Side-chain replacements at a nanobody interface with a Bartonella Arc-like protein

The surface covered by the nanobody lies in the C-terminal half of its target, an Arc-like DNA binding domain-containing protein from Bartonella. It consists of a leucine-rich helical patch, bordered by polar residues, and a short strand near the end of the chain. Structures and binding effects alike are computed rather than measured, and may be mistaken.

The target sequence, which may be one domain of the protein, is: MTKKDRVQFKFLIPIELKNQLEELAEANHRSLTGEILARLEDSVRTTVTLNHLLAMNSEDLKKLLEQPFVNKKQ

The starting nanobody, of 116 residues, is: QLQLVESGGGLVQAGGSMRLSCAASGSILNSLMGWHRQAPGKQRELVAAISDRKTNYDDSVKGRFTISRDNTKNTVYLQMNSLKVEDTAVYYCARLTAGGGLTLYWGQGTQVTVSS

Predicted starting complex, target first:
Amino acid sequence: MTKKDRVQFKFLIPIELKNQLEELAEANHRSLTGEILARLEDSVRTTVTLNHLLAMNSEDLKKLLEQPFVNKKQ
Amino acid sequence: QLQLVESGGGLVQAGGSMRLSCAASGSILNSLMGWHRQAPGKQRELVAAISDRKTNYDDSVKGRFTISRDNTKNTVYLQMNSLKVEDTAVYYCARLTAGGGLTLYWGQGTQVTVSS
């Protein structure tokens, strides 16, 4: 399989979630499929990014979390 | 509006054990969860962190502390064993998200006091 291969599988989602995704897709000027794919890809990329942060040694991770580009919220 | 509420802190004798809990008001998926601590007169520092698959521990707590998570309860735990007086601090639950940038959210903290 190449990186560009696509596969099909089926699952059910709550109807309200589908309606919300349709509204978001319209706002983002893309298909329902495009909206879903973008969100799934973002979610996986987020997980990969956060796991890479945990691979840092603890001192480097501490320094990174103190940087101004990390937003701090109470 | 995610809230983080710590519990389980208190007074414990050195050599003892204590378990902290952190309940999140929403899903902790796609988040790096962690515990930080702030001892008197010191800066808040990372103690332990956990993602879906990996953990990270400060060297001072390795082998003594264990972080774990329960995604169905949106709760993170810190099991603290072989406690030392140096572990005395306010312990804060923290959540790091990556959506449009890195954002770190804090709980209100729970006091852990280790007496000799």

Numbering is sequential along each chain and follows no antibody scheme. In the starting model, binder Leu32 and Leu96 rest on the patch formed by target Leu50, Leu54 and Leu65. The second complementarity-determining region (CDR2) reaches from target Asn51 to Lys62, while the backbone of binder Leu102, Leu104 and Trp106 pairs with the target strand at Asn71 and Lys73. Each mutant is made from, and compared with, the best design so far, called the incumbent.

(1) Asn56His/Leu96Asp comes out behind the starting design in the prediction. In the incumbent, CDR2 Asn56 hydrogen-bonds to the backbone of target Leu54 and Met56, and CDR3 Leu96 lies against target Leu50 and Leu65. The mutant cannot be placed reliably on the target. Burying a carboxylate among leucines is a plausible cause, although the histidine may contribute.

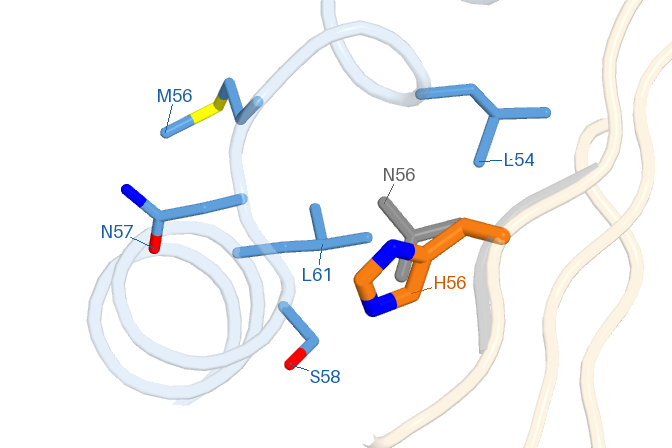
Asn56His laid onto the incumbent's pose near target Leu54, Met56, Ser58 and Leu61, with the old side chain gray, the new one orange and target residues blue. The close-ups each come from a single predicted structure, whose polar contacts are dashed; the description keeps to bonds found in a majority of the models.

(2) Tyr57Leu comes out about level and is not retained. Either side chain at this CDR2 position only grazes target Ser58, which suggests that the aromatic ring and its hydroxyl add little to the interface.

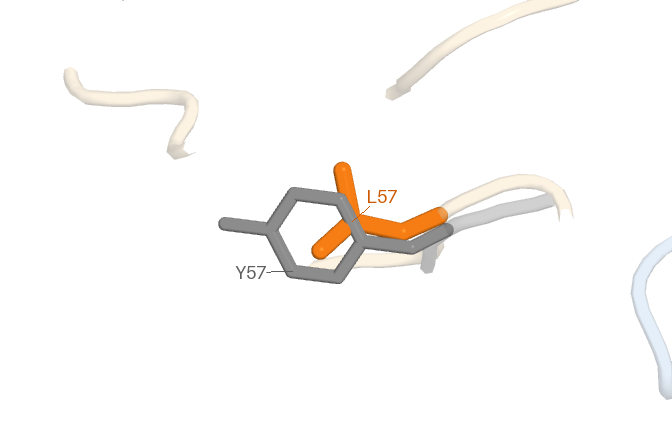
Tyr57Leu, with no target residue near enough to be drawn.

(3) The prediction puts Lys54Phe/Leu96Phe behind the incumbent. CDR2 Lys54 ordinarily lies along target Asn51 and Leu54, and binder Leu96 meets the leucine patch, but with two phenylalanines no dependable pose emerges. Position 96 stays hydrophobic, so if the fault lies there, it is probably one of size or shape.

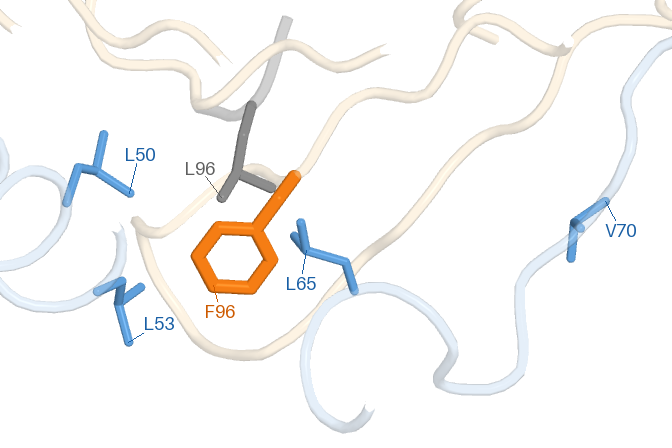
Leu96Phe with target Leu50, Leu53, Leu65 and Val70.

(4) Ala49Val/Leu96Phe also comes out behind. Ala49, in CDR2, makes only glancing contact with target Leu54, and the mutant's own contacts are too uncertain to describe. Phe96 recurs from the previous mutant, hinting that a rigid ring fits poorly against target Leu50 and Leu65, though neither mutant tests it alone.

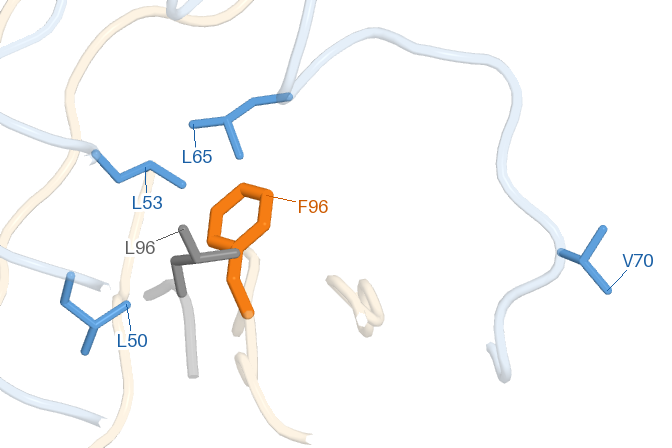
Leu96Phe beside target Leu50, Leu53, Leu65 and Val70.

(5) With Leu32Asn, the design comes out behind in the prediction. This CDR1 leucine covers target Leu50 and Leu54, and without it the model settles on no convincing complex. Asparagine is of broadly similar size but polar, so the likely cost is an amide facing side chains that offer it no hydrogen bonds.

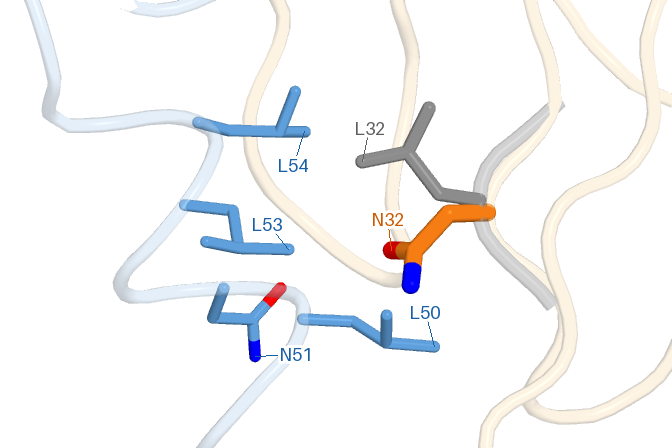
Leu32Asn laid onto the incumbent's pose, with target Leu50, Asn51, Leu53 and Leu54.

(6) Ala98Val/Gly99Ser comes out ahead in the prediction. In CDR3, Ala98 touches target Leu50 and makes a backbone hydrogen bond to target Thr46. Valine gives up that bond but fits against target Thr46, Thr49 and Leu50, while Ser99 brushes target Asp42 where glycine has no steady partner. Broader packing by the branched valine may outweigh the losses, which include the bond from binder Asn30 to target Thr47, but the two replacements are not separated. Both are carried forward.

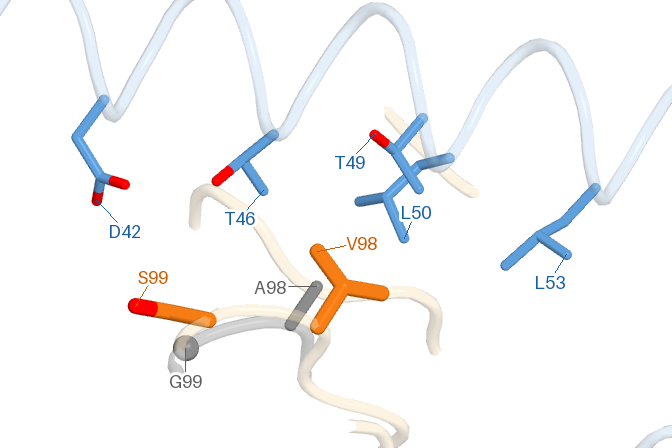
Ala98Val/Gly99Ser with target Asp42, Thr46, Thr49 and Leu50.

(7) Lys54Gly/Leu104Ser comes out far behind the new incumbent. Glycine removes the binder side chain that meets target Asn51 and Leu54, and serine alters a CDR3 residue whose backbone pairs with target Asn71 and Lys73. No trustworthy pose results. Serine could in principle make the same backbone bonds, so any harm at position 104 probably reflects a loss of hydrophobic support for that pairing.

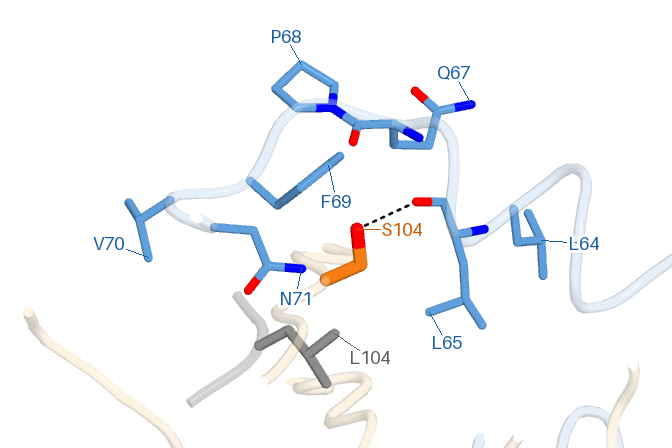
Leu104Ser with target Leu64, Leu65, Val70 and Asn71.

(8) For Lys54Leu the prediction is essentially level, and the incumbent keeps its lysine. The new side chain meets the same target residues, Asn51 and Leu54, so the positive charge seems dispensable. Added contacts, from binder Leu32 to target Leu50 and from binder Leu104 to target Leu65 and Val70, bring no evident advantage.

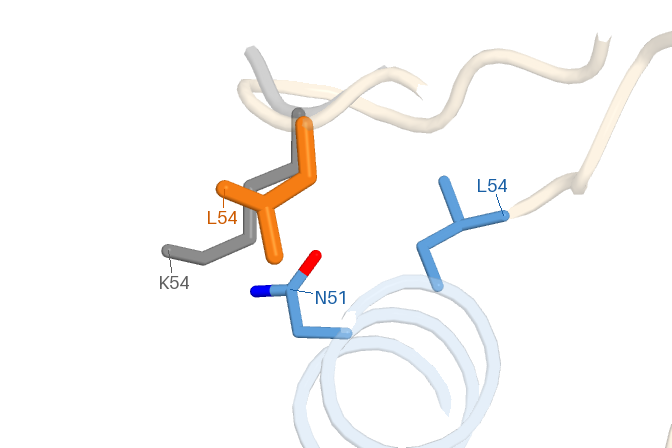
Binder Lys54Leu with target Asn51 and Leu54.

(9) Val98Ala/Thr103Leu comes out behind in the prediction. The restored alanine keeps target Leu50 but no longer packs against Thr46 and Thr49, whereas leucine at CDR3 position 103 lies on target Asn71 and Lys73 as threonine does. Although binder Asn30 regains its bond to target Thr47, the lost valine packing appears to matter more. A cost from Leu103 cannot be excluded.

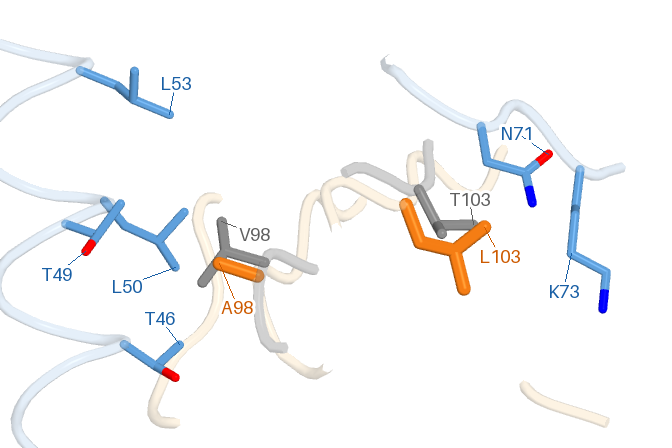
Val98Ala/Thr103Leu with target Thr46, Thr49, Leu50, Asn71 and Lys73.

(10) Asn56Lys comes out ahead and becomes the incumbent. Of the asparagine's hydrogen bonds to the target backbone, lysine keeps the one to Met56, and it lies against target Leu54 and Ser58. Its long aliphatic stem and terminal donor may suit this border between nonpolar surface and exposed backbone. The framework contacts also shift: binder Gln43 bonds to target Lys62, binder Glu45 loses its salt bridge to that residue, and binder Leu46 leaves target Leu61 and Leu65. The benefit therefore need not be wholly local.

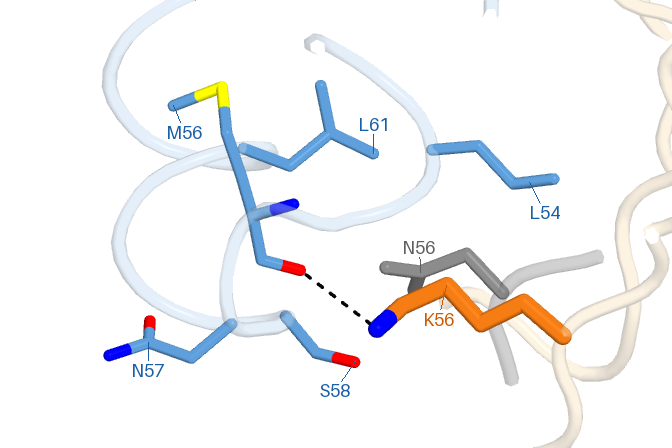
Asn56Lys with target Leu54, Met56, Ser58 and Leu61.

(11) In the prediction, Lys56Tyr/Leu104Ser comes out far behind. The incumbent's Lys56 bonds to the backbone of target Met56, and its Leu104 rests on target Leu65, but the mutant has no well-defined binding position. Ser104 again accompanies a large setback, which casts suspicion on it, although a bulky tyrosine may also be unable to imitate the lysine.

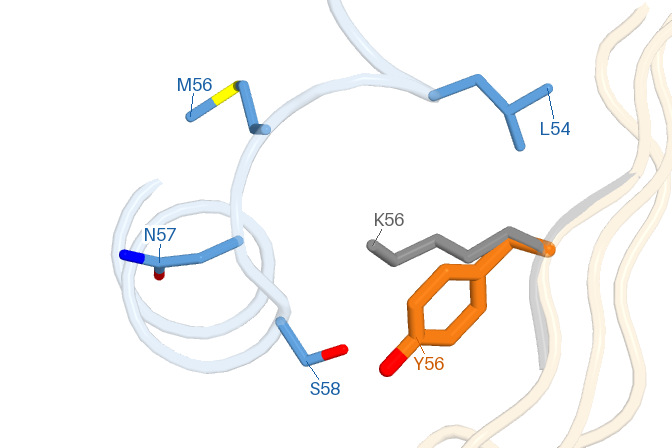
Lys56Tyr laid onto the incumbent's pose, with target Leu54, Met56, Asn57 and Ser58.

(12) Ser31Gln/Tyr105Asn comes out behind the incumbent. CDR1 position 31 skims target Leu50 before and after, whereas the packing of CDR3 Tyr105 against target Lys73 dwindles to a light touch with asparagine. An aromatic ring can cover a lysine's aliphatic stem better than a short amide, which may explain part of the result. Binder Ser51 also loses its bond to target Asn51, and binder Leu102 its contact with target Leu64.

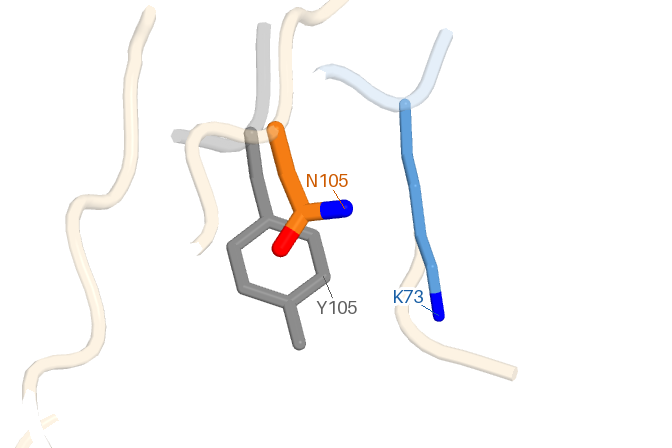
Tyr105Asn with target Lys73.

(13) The prediction places Asp52Asn/Arg53Gly ahead, and both replacements are kept. Neither original CDR2 residue has a steady target contact. Afterwards Asn52 just reaches target Thr47 and Asn51, and Gly53 remains out of contact. Elsewhere binder Leu32 gains target Leu53, while binder Trp106 and Gly107 lose target Gln74. These contacts do not clearly explain the gain, though glycine may let the loop turn more easily.

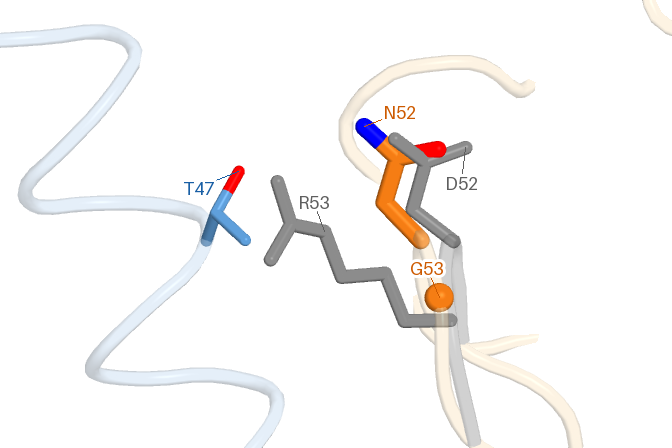
Asp52Asn/Arg53Gly with target Thr47.

(14) Thr103Gly comes out behind in the prediction. Threonine lies across target Asn71 and Lys73, whereas glycine retains only a faint contact with Asn71, and framework Gln108 loses its hold on target Gln74. A β-branched residue favors an extended backbone, so glycine probably both removes packing and loosens the binder's paired strand.

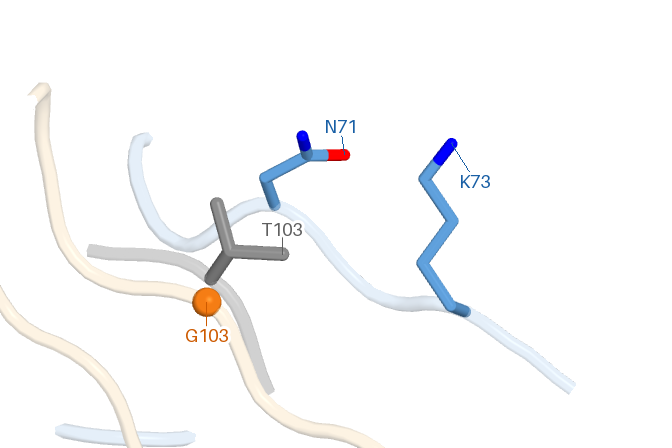
Thr103Gly with target Asn71 and Lys73.

(15) With Leu102Phe/Leu104Trp, the mutant comes out far behind. The two CDR3 leucines sit on target Val70 and Leu65 respectively, while their backbones pair with the target strand. The aromatic version yields no credible pose. Larger rings may crowd this space and hold the backbones apart, though either replacement could be responsible.

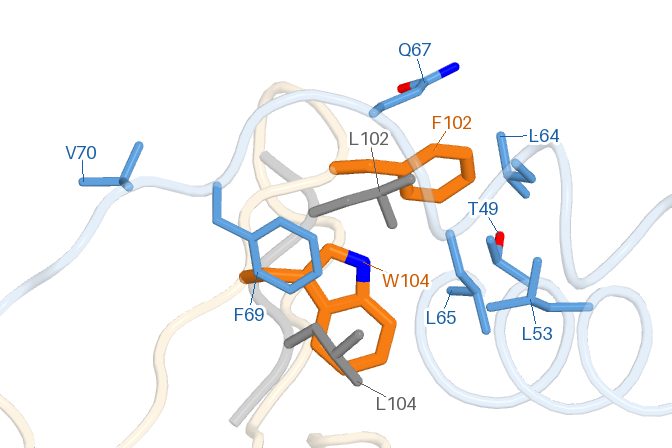
Leu102Phe/Leu104Trp with target Leu53, Leu64, Leu65, Phe69 and Val70.

(16) Ser31Asn comes out behind. Both side chains make only marginal contact with target Leu50, so the local contacts offer no explanation. Neighboring binder Leu32 loses target Leu53, and binder Gln108 loses target Gln74, which suggests an indirect effect on how the nanobody sits.

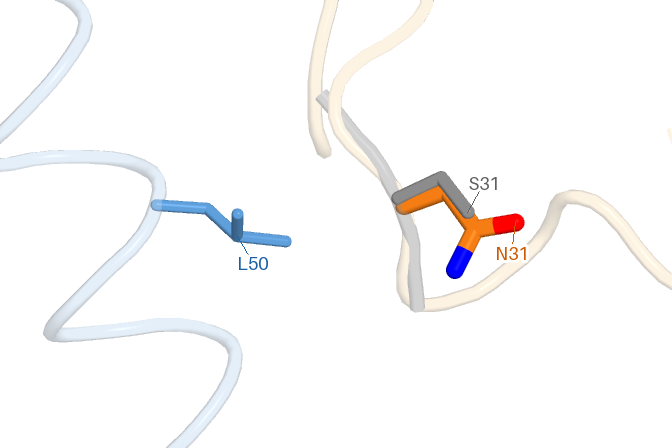
Ser31Asn with target Leu50.

(17) The prediction leaves Ala49Phe/Leu96Asn far behind. In the incumbent, binder Ala49 lies at the edge of target Leu54, and binder Leu96 rests against target Leu65. The mutant's placement is unresolved. A large ring in place of a methyl group could obstruct the approach, and an amide at position 96 would be poorly matched to the leucine patch.

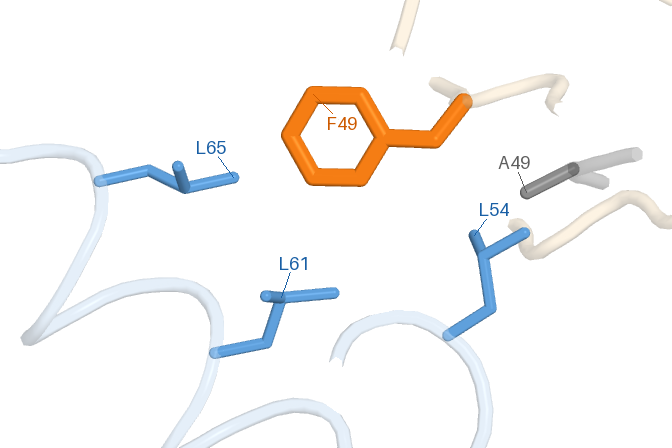
Ala49Phe with target Leu54, Leu61 and Leu65.

(18) Asn52Arg/Leu102His likewise comes out far behind. Arginine puts a long, charged chain where asparagine lightly meets target Thr47 and Asn51, and histidine puts a polar ring where leucine covers target Val70. Either could disturb the interface, and with no reliable model of the complex the cause stays open.

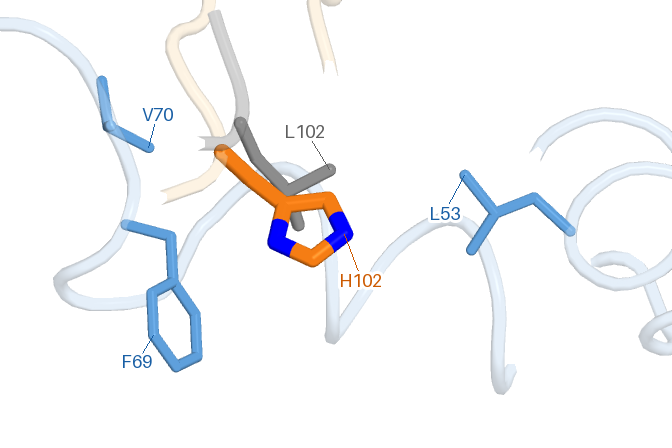
Leu102His with target Leu53, Phe69 and Val70.

(19) Ser51Ala comes out ahead in the prediction and is retained. The incumbent's CDR2 serine is only loosely in touch with target Leu50, Asn51 and Leu54, whereas alanine settles against both leucines. Binder Asn52 now hydrogen-bonds to target Asn51 and the backbone of target Thr47, and binder Ser99 to target Asp42. Removing a hydroxyl that no longer has a target partner plausibly lets the loop sit closer to the nonpolar surface.

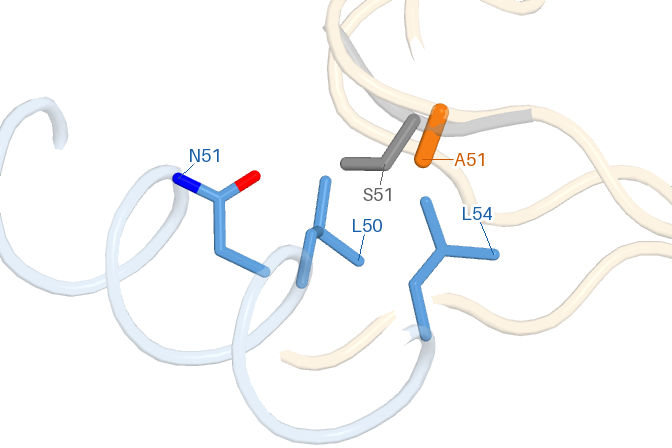
Binder Ser51Ala with target Leu50, Asn51 and Leu54.

The best design overall is thus Ser51Ala/Asp52Asn/Arg53Gly/Asn56Lys/Ala98Val/Gly99Ser. It comes out far ahead of the starting nanobody in the prediction, and its interface is modelled with moderate confidence.

Its sequence is: QLQLVESGGGLVQAGGSMRLSCAASGSILNSLMGWHRQAPGKQRELVAAIANGKTKYDDSVKGRFTISRDNTKNTVYLQMNSLKVEDTAVYYCARLTVSGGLTLYWGQGTQVTVSS

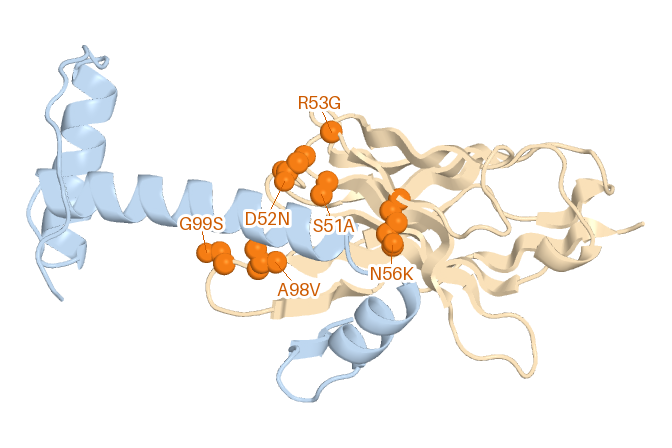
The whole final complex, with the target pale blue, the binder pale orange and the side chains that differ from the start as orange spheres.

Against this target, the predictions favor compact aliphatic side chains over the helical patch. Binder Leu32 covers target Leu53 and Leu54, binder Ala51 meets target Leu50 and Leu54, binder Leu96 rests on target Leu65, and binder Val98 spans target Thr46, Thr49 and Leu50. At the rim they favor hydrogen-bonding side chains: binder Lys56 to the backbone of target Met56, binder Asn52 to target Thr47 and Asn51, and binder Ser99 to target Asp42. Among these, Leu32, Ala51 and Lys56 have the support of single replacements, while the others are inferred from pairs.

Along the target strand, the favored binder keeps Leu102, Thr103, Leu104, Tyr105 and Trp106, combining backbone bonds to target Asn71 and Lys73 with side-chain packing. The predictions disfavor asparagine at binder positions 31 and 32 and glycine at 103. Less directly, they count against polar or aromatic substitutes for the binder leucines at 96, 102 and 104, and against added bulk at 49. Binder positions 54 and 57 each accept leucine with little predicted change.